# Side-chain substitutions in a minibinder against a HicB-like antitoxin

The target was a HicB-like antitoxin domain-containing protein from the unclassified Parcubacteria group.

Target sequence: MTRNIKVNKKIKMEVETLYGTFQVILEPEPDMGGYMVTVPKRPDVISWGKTQAHARRMAKEAIECSVEGEMLITFEKEGIVTIKKQRLSLA

Starting minibinder: DRRRRRRYLLRLIMRIRRVLKELKRQLFAAIDRSRRGGDDGARDEIQDLLSQLIFYVYLYRSVVKEFRAVSQ

Computed backbone of the complex, before any changes:
């Protein structure tokens, strides 16, 4: 007789960054292995790590990148920074 | 099919973030050279790096949007 076992896949943690402390959610990634990273207060942050420890480090970097990117875009919209369009050479 | 696209987009997100990290490193190095006095090319390099950073930030956001749409 097999019983239904509920497995909690989500791991919640707080991650300290240069710009404050954020709640981060780690979920097992079914297609790549490891853990997918999301940040409830910042929906534009998606990351991934091979282990929980790696995912935590990647979360910190991704959050900081998101905050810094937002500031840079604001500077560009306010005319503090002027950009020129360039073609990508991503492989 | 959709699993492959989702996986591709997640890998692309991670690749773009590596590009952003490297551009940020280069930007701070250029700023540091400028502050140490008299690198005549540093202003142009800083402007070019800022332009590239902004472009990749927009790209990153676009790819994240697509990833979320595919994941629904």
């Amino acid at each position: 007789m097999t019983r239904n076992i509920k497995v909690n896949k989500k791991i919640k943690m707080e991650v300290e960054t240069l710009y404050g402390t954020f709640q981060v959610i780690l979920e097992p990634e079914p297609d790549m292995g490891g853990y997918m990273v999301t940040v409830p207060k910042r929906p534009d942050v998606i990351s991934w790590g091979k282990t929980q420890a790696h995912a935590r480090r990647m979360a910190k970097e991704a959050i900081e990148c998101s905050v810094e990117g937002e500031m840079l875009i604001t500077f560009e919209k306010e005319g503090i920074v002027t950009i020129k369009k360039q073609r990508l050479s991503l492989a | 099919d959709r699993r492959r696209r989702r996986r591709y987009l997640l890998r692309l997100i991670m690749r773009i973030r590596r590009v952003l990290k490297e551009l940020k490193r280069q930007l701070f190095a250029a700023i540091d050279r400028s502050r140490r006095g008299g690198d005549d090319g540093a202003r142009d390099e800083i402007q070019d790096l800022l332009s590239q950073l902004i472009f990749y930030v927009y790209l990153y956001r676009s790819v994240v949007k697509e990833f979320r749409a595919v994941s629904q």

All structures and binding effects here were predicted by computation, and none was measured.

## The second helix

For R68Y, we expected binding on par with the template's (the template being the best design so far, here the starting one). Arg68, near the end of the binder's second helix, lay against target Pro43 and hydrogen-bonded to its backbone. Tyrosine kept both interactions and also reached target Ile46. Smaller contacts came and went elsewhere, and the template kept its arginine.

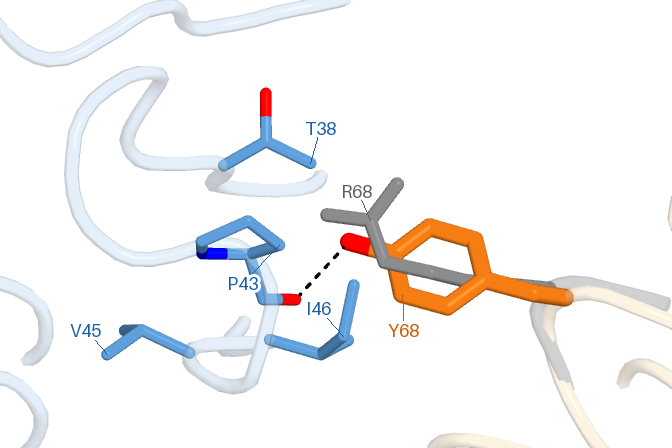
R68Y beside target Pro43 and Ile46, with the old side chain in gray, the new one in orange and target residues in blue. Dashes in these pictures mark polar contacts in a single prediction; the description keeps to bonds found in a majority of the models.

I54V registered as a possible no-op for predicted affinity. Binder Ile54 sat among target Leu72, Glu76, Val81 and Ile83. Valine, one carbon smaller, held on to only Leu72 and Ile83, which suggested that those two greasy partners were enough.

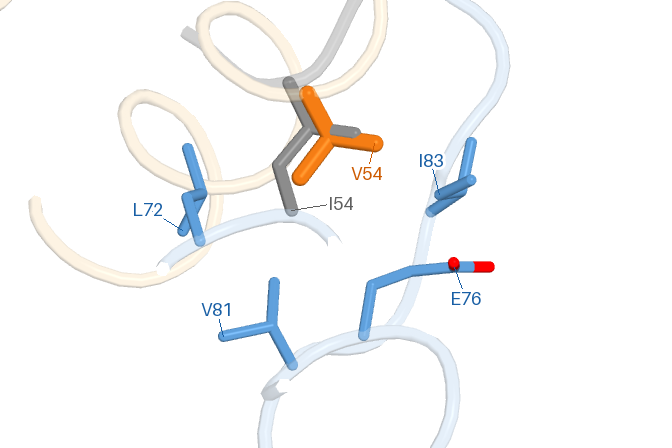
I54V with target Leu72, Glu76, Val81 and Ile83.

The F67W substitution was neutral for modelled affinity. Binder Phe67 rested on target Met36 and Ile46, and the larger indole found the same nonpolar pair and nothing new. A few contacts slipped elsewhere, including the hydrogen bond from binder Tyr60 to the backbone of target Ile46.

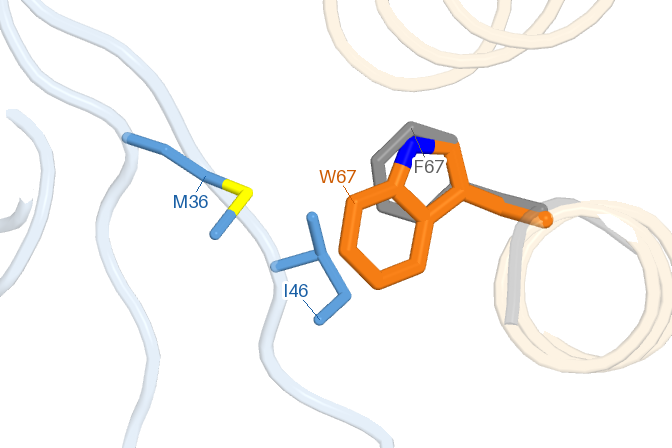
F67W next to target Met36 and Ile46.

## The first helix

With M14N in the sequence, predicted affinity was lower. Met14, on the binder's first helix, lay across Ser47 and Trp48 on a target strand. Asparagine hydrogen-bonded to Ser47 but gave up the packing against Trp48. A small polar amide was probably poor compensation for a methionine covering an aromatic ring, and Met14 stayed.

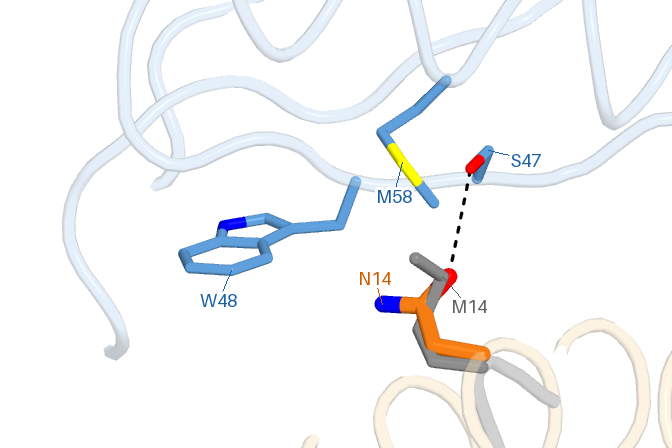
M14N with target Ser47, Trp48 and Met58.

We expected the R3K mutant to bind about as well as the template. At the binder's N-terminal end, arginine and lysine both touched target Asp31, and binder Arg7 gained a salt bridge to that aspartate in the mutant. Either positive side chain seemed to suit this acidic loop.

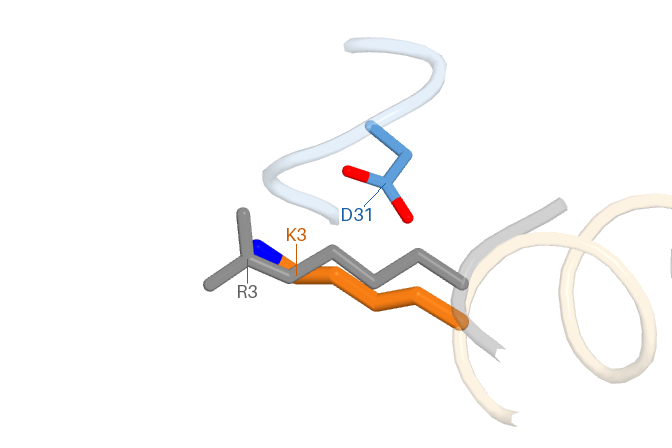
R3K near target Asp31.

I16V came up as a probable non-event for computed affinity. Neither isoleucine nor valine at binder position 16 made a steady contact with the target, so the trim had little to disturb at the interface.

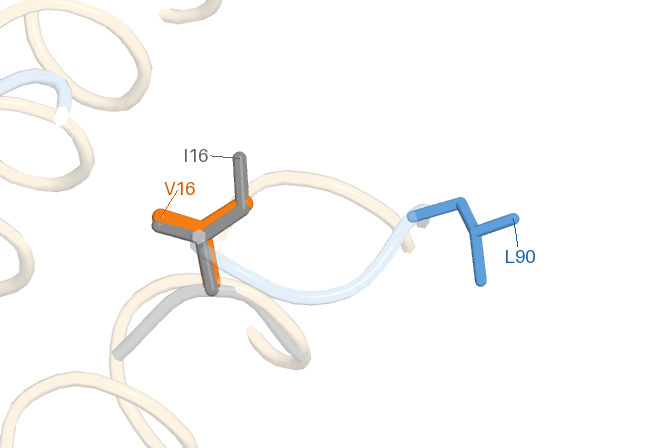
I16V shown with target Leu90.

The R17F substitution enhanced predicted affinity for the target. Binder Arg17 had leaned on Glu61 and Ala62 in a target helix, without forming a salt bridge to the glutamate. Phenylalanine kept those neighbors and added Met58 and Cys65. This largely nonpolar patch probably suited a flat hydrophobic ring better than a charged group.

The gain came even though binder Leu10 lost touch with target Trp48, and binder Leu20 with target Cys65. The R17F mutant became the template.

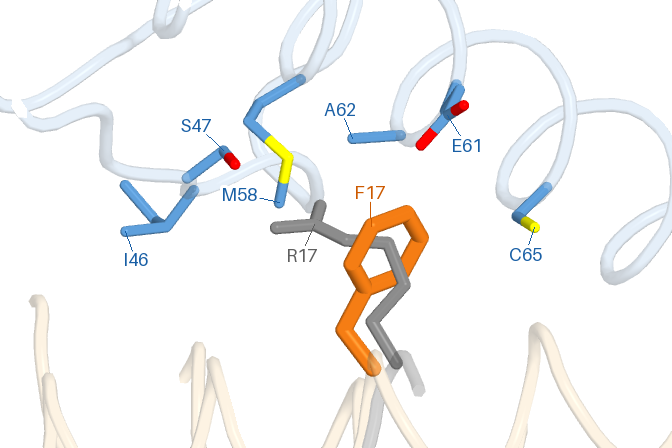
R17F among target Met58, Glu61, Ala62 and Cys65.

Once I13V was added, modelled affinity was essentially unchanged. Binder Ile13 touched target Ile46, and the shorter valine still reached it. At the other helix, binder Gln47 picked up a hydrogen bond to the backbone of target Lys84, with no evident benefit.

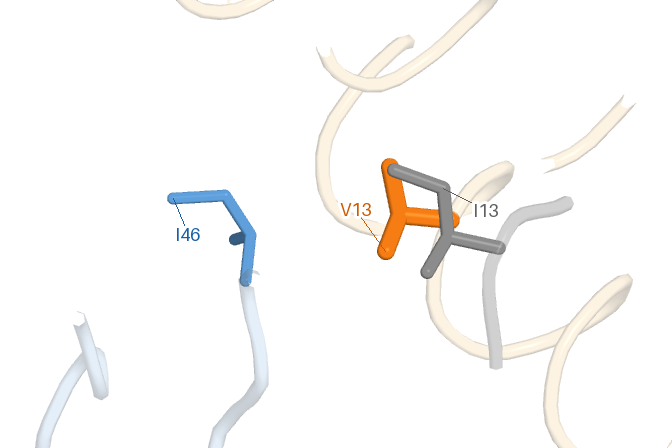
I13V against target Ile46.

## Polar groups along the second helix

For Y60F, the expectation was binding level with the template's. Binder Tyr60 hydrogen-bonded to the backbone of target Ile46, whereas phenylalanine, lacking the hydroxyl, only grazed target Asp44 and Ile46. Binder Leu53 meanwhile came into contact with target Leu72. Either the hydrogen bond was worth little or the new packing offset its loss.

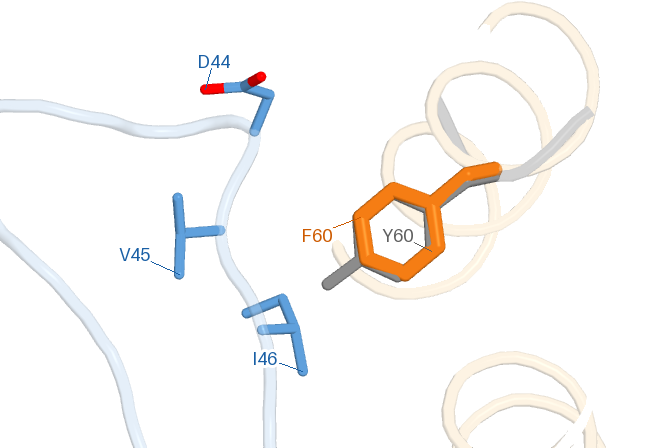
Y60F alongside target Asp44, Val45 and Ile46.

S51M was flagged as probably making no difference to predicted affinity. In this template, binder Ser51 only brushed target Ile83 and Lys84. The longer methionine reached Gln86 and Leu88 in the target's tail, and the bond from binder Gln47 to target Lys84 appeared again. However, binder Ile54 lost target Ile83, so the change may simply have traded one contact region for another.

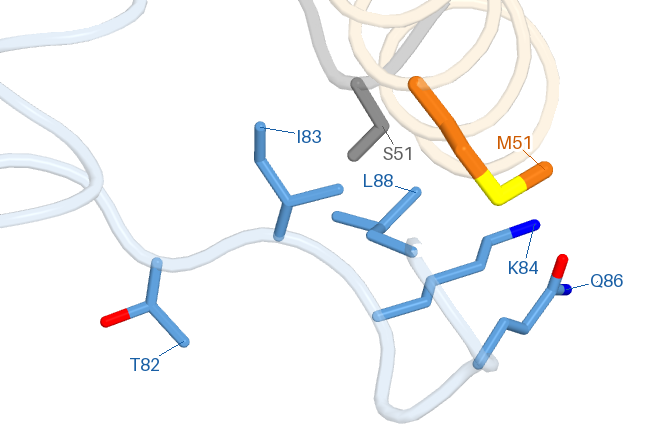
S51M with target Ile83, Lys84, Gln86 and Leu88.

The Y58F substitution had little effect on computed affinity. Binder Tyr58 had hydrogen-bonded to target Glu76 in the starting design, but in this template its only steady contact was with target Ile73. Phenylalanine preserved that packing, so the ring appeared to be the useful part.

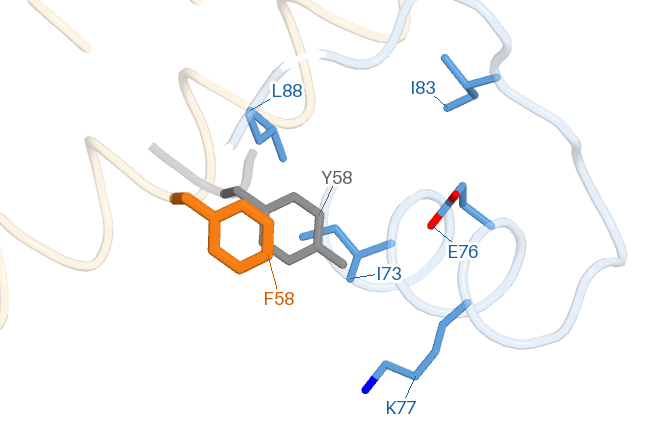
Y58F near target Ile73, Glu76 and Lys77.

## The end of the second helix

With R68Y placed in the Phe17 template, predicted affinity again held steady. Tyrosine retained the arginine's hydrogen bond to the backbone of target Pro43, while its packing moved from Pro43 to target Ile46.

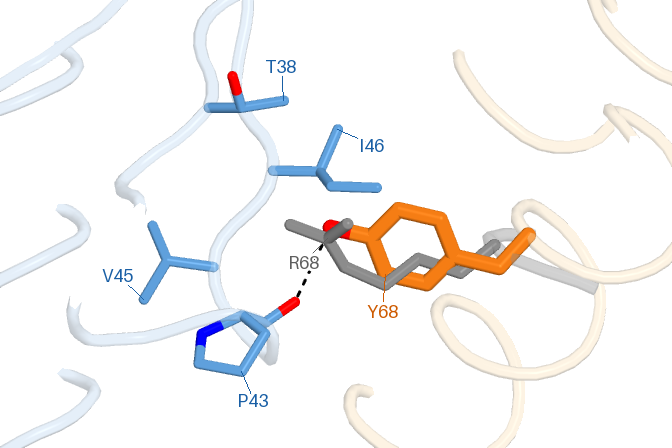
R68Y in the Phe17 template, with target Thr38, Pro43, Val45 and Ile46.

We expected R68H, too, to bind much like the template. Histidine behaved as tyrosine had, bonding to the backbone of target Pro43 and resting on target Ile46. All the side chains tried at binder position 68 could donate a hydrogen bond, and neither their charge nor their shape seemed to matter much. Arg68 remained.

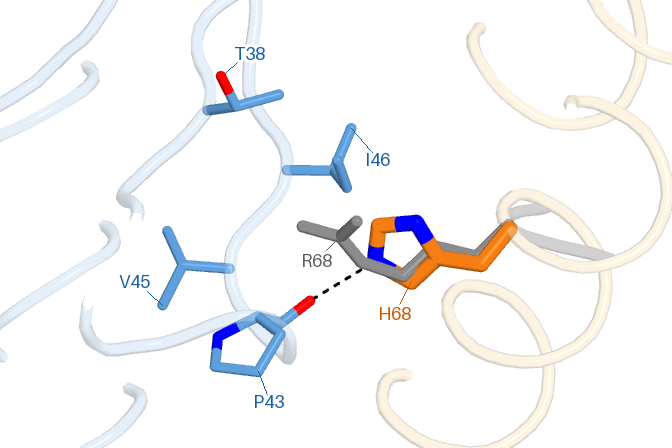
R68H with target Thr38, Pro43, Val45 and Ile46.

## Facing the target's Trp48

M14F raised a flag for a possible loss of predicted affinity. Where binder Met14 had covered target Ser47 and Trp48, phenylalanine contacted Trp48 and Met58. Binder Phe17 lost its own contact with target Met58, so the rings may have competed for the same surface. Hydrophobicity alone was apparently not enough at position 14.

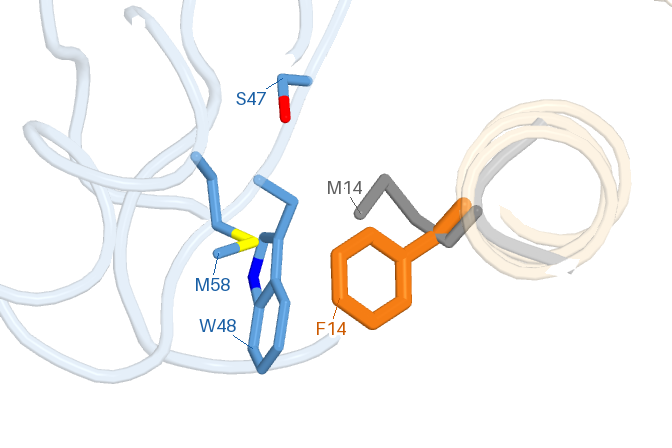
M14F with target Ser47, Trp48 and Met58.

The M14S substitution sharply reduced predicted affinity. Serine made only glancing contact with target Trp48, leaving little of the methionine's packing, and binder Phe17 again lost target Met58. Binder Leu10 regained Trp48, but that did not rescue the mutant.

Taken together, the asparagine, phenylalanine and serine results suggested that this site needed a side chain that was long, nonpolar and flexible. The template kept Met14.

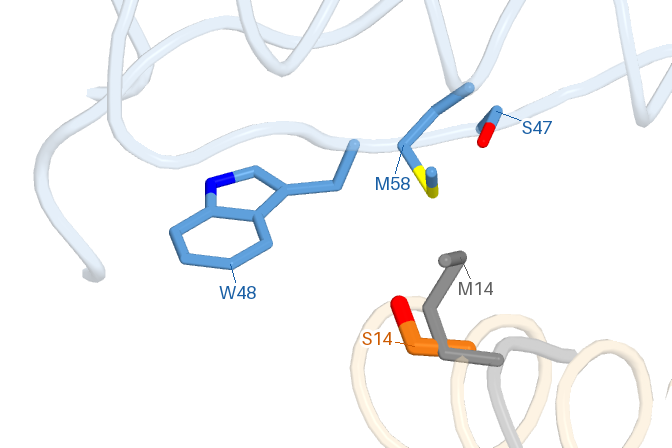
M14S with target Ser47, Trp48 and Met58.

## Facing the target's Gly69 and Ile73

Once V57T was in the sequence, predicted affinity was higher, and the substitution was carried forward. Valine at position 57, in the binder's second helix, sat against Gly69 and Ile73 on a target helix. Threonine has nearly the same shape, with a hydroxyl replacing a methyl, and it touched the same residues without a new hydrogen bond to the target.

Elsewhere, binder Gln47 bonded to the backbone of target Lys84, and binder Ile54 lost target Ile83. Both shifts had also occurred in the neutral S51M mutant, so the contacts did not explain this gain.

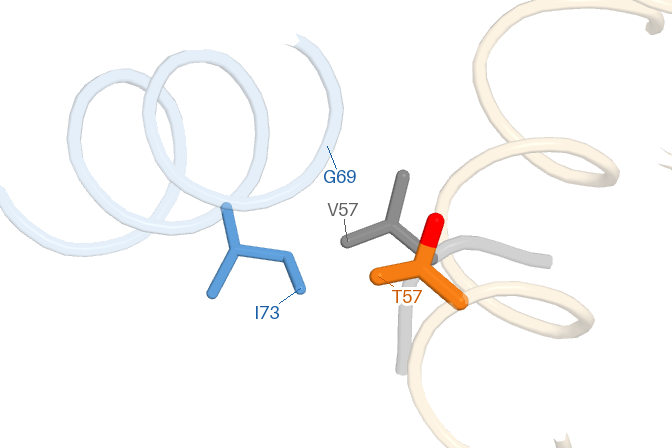
V57T against target Gly69 and Ile73.

## The whole interface

The best design overall combined R17F+V57T. It was predicted to bind more strongly than the starting design, and its interface was modelled with confidence.

Final minibinder: DRRRRRRYLLRLIMRIFRVLKELKRQLFAAIDRSRRGGDDGARDEIQDLLSQLIFYTYLYRSVVKEFRAVSQ

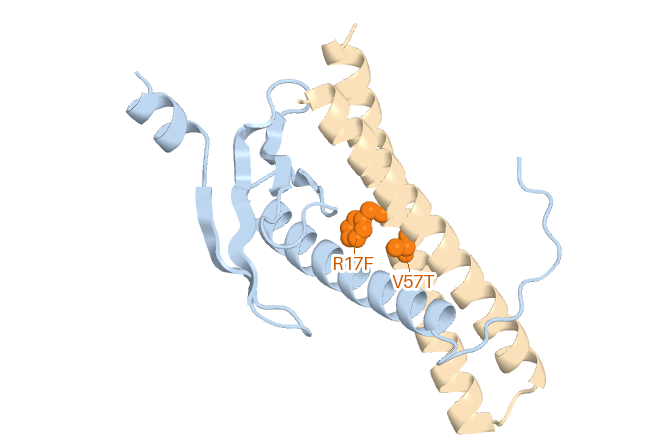
The final complex, with the target in pale blue, the binder in pale orange and the side chains changed by R17F+V57T as orange spheres.

On the binder's first helix, the predictions favored methionine at position 14, over target Ser47 and Trp48, and phenylalanine at 17, over target Met58, Glu61, Ala62 and Cys65. Around this nonpolar pair, binder Arg3, Arg6, Lys21 and Lys24 formed salt bridges with target Asp31, Glu29, Glu61 and Glu68, respectively. Of those basic residues only Arg3 was varied, and lysine served equally well.

On the second helix, the predictions favored threonine over valine at position 57, facing target Gly69 and Ile73, for reasons that stayed unclear. They accepted isoleucine or valine at binder positions 13 and 54, either aromatic tried at 58, 60 and 67, and any of the hydrogen-bond donors tried at 68. Extra reach at 51 brought no advantage.

The changes to avoid were at binder position 14, where a shorter polar side chain or a rigid ring weakened predicted binding, and serine did so severely.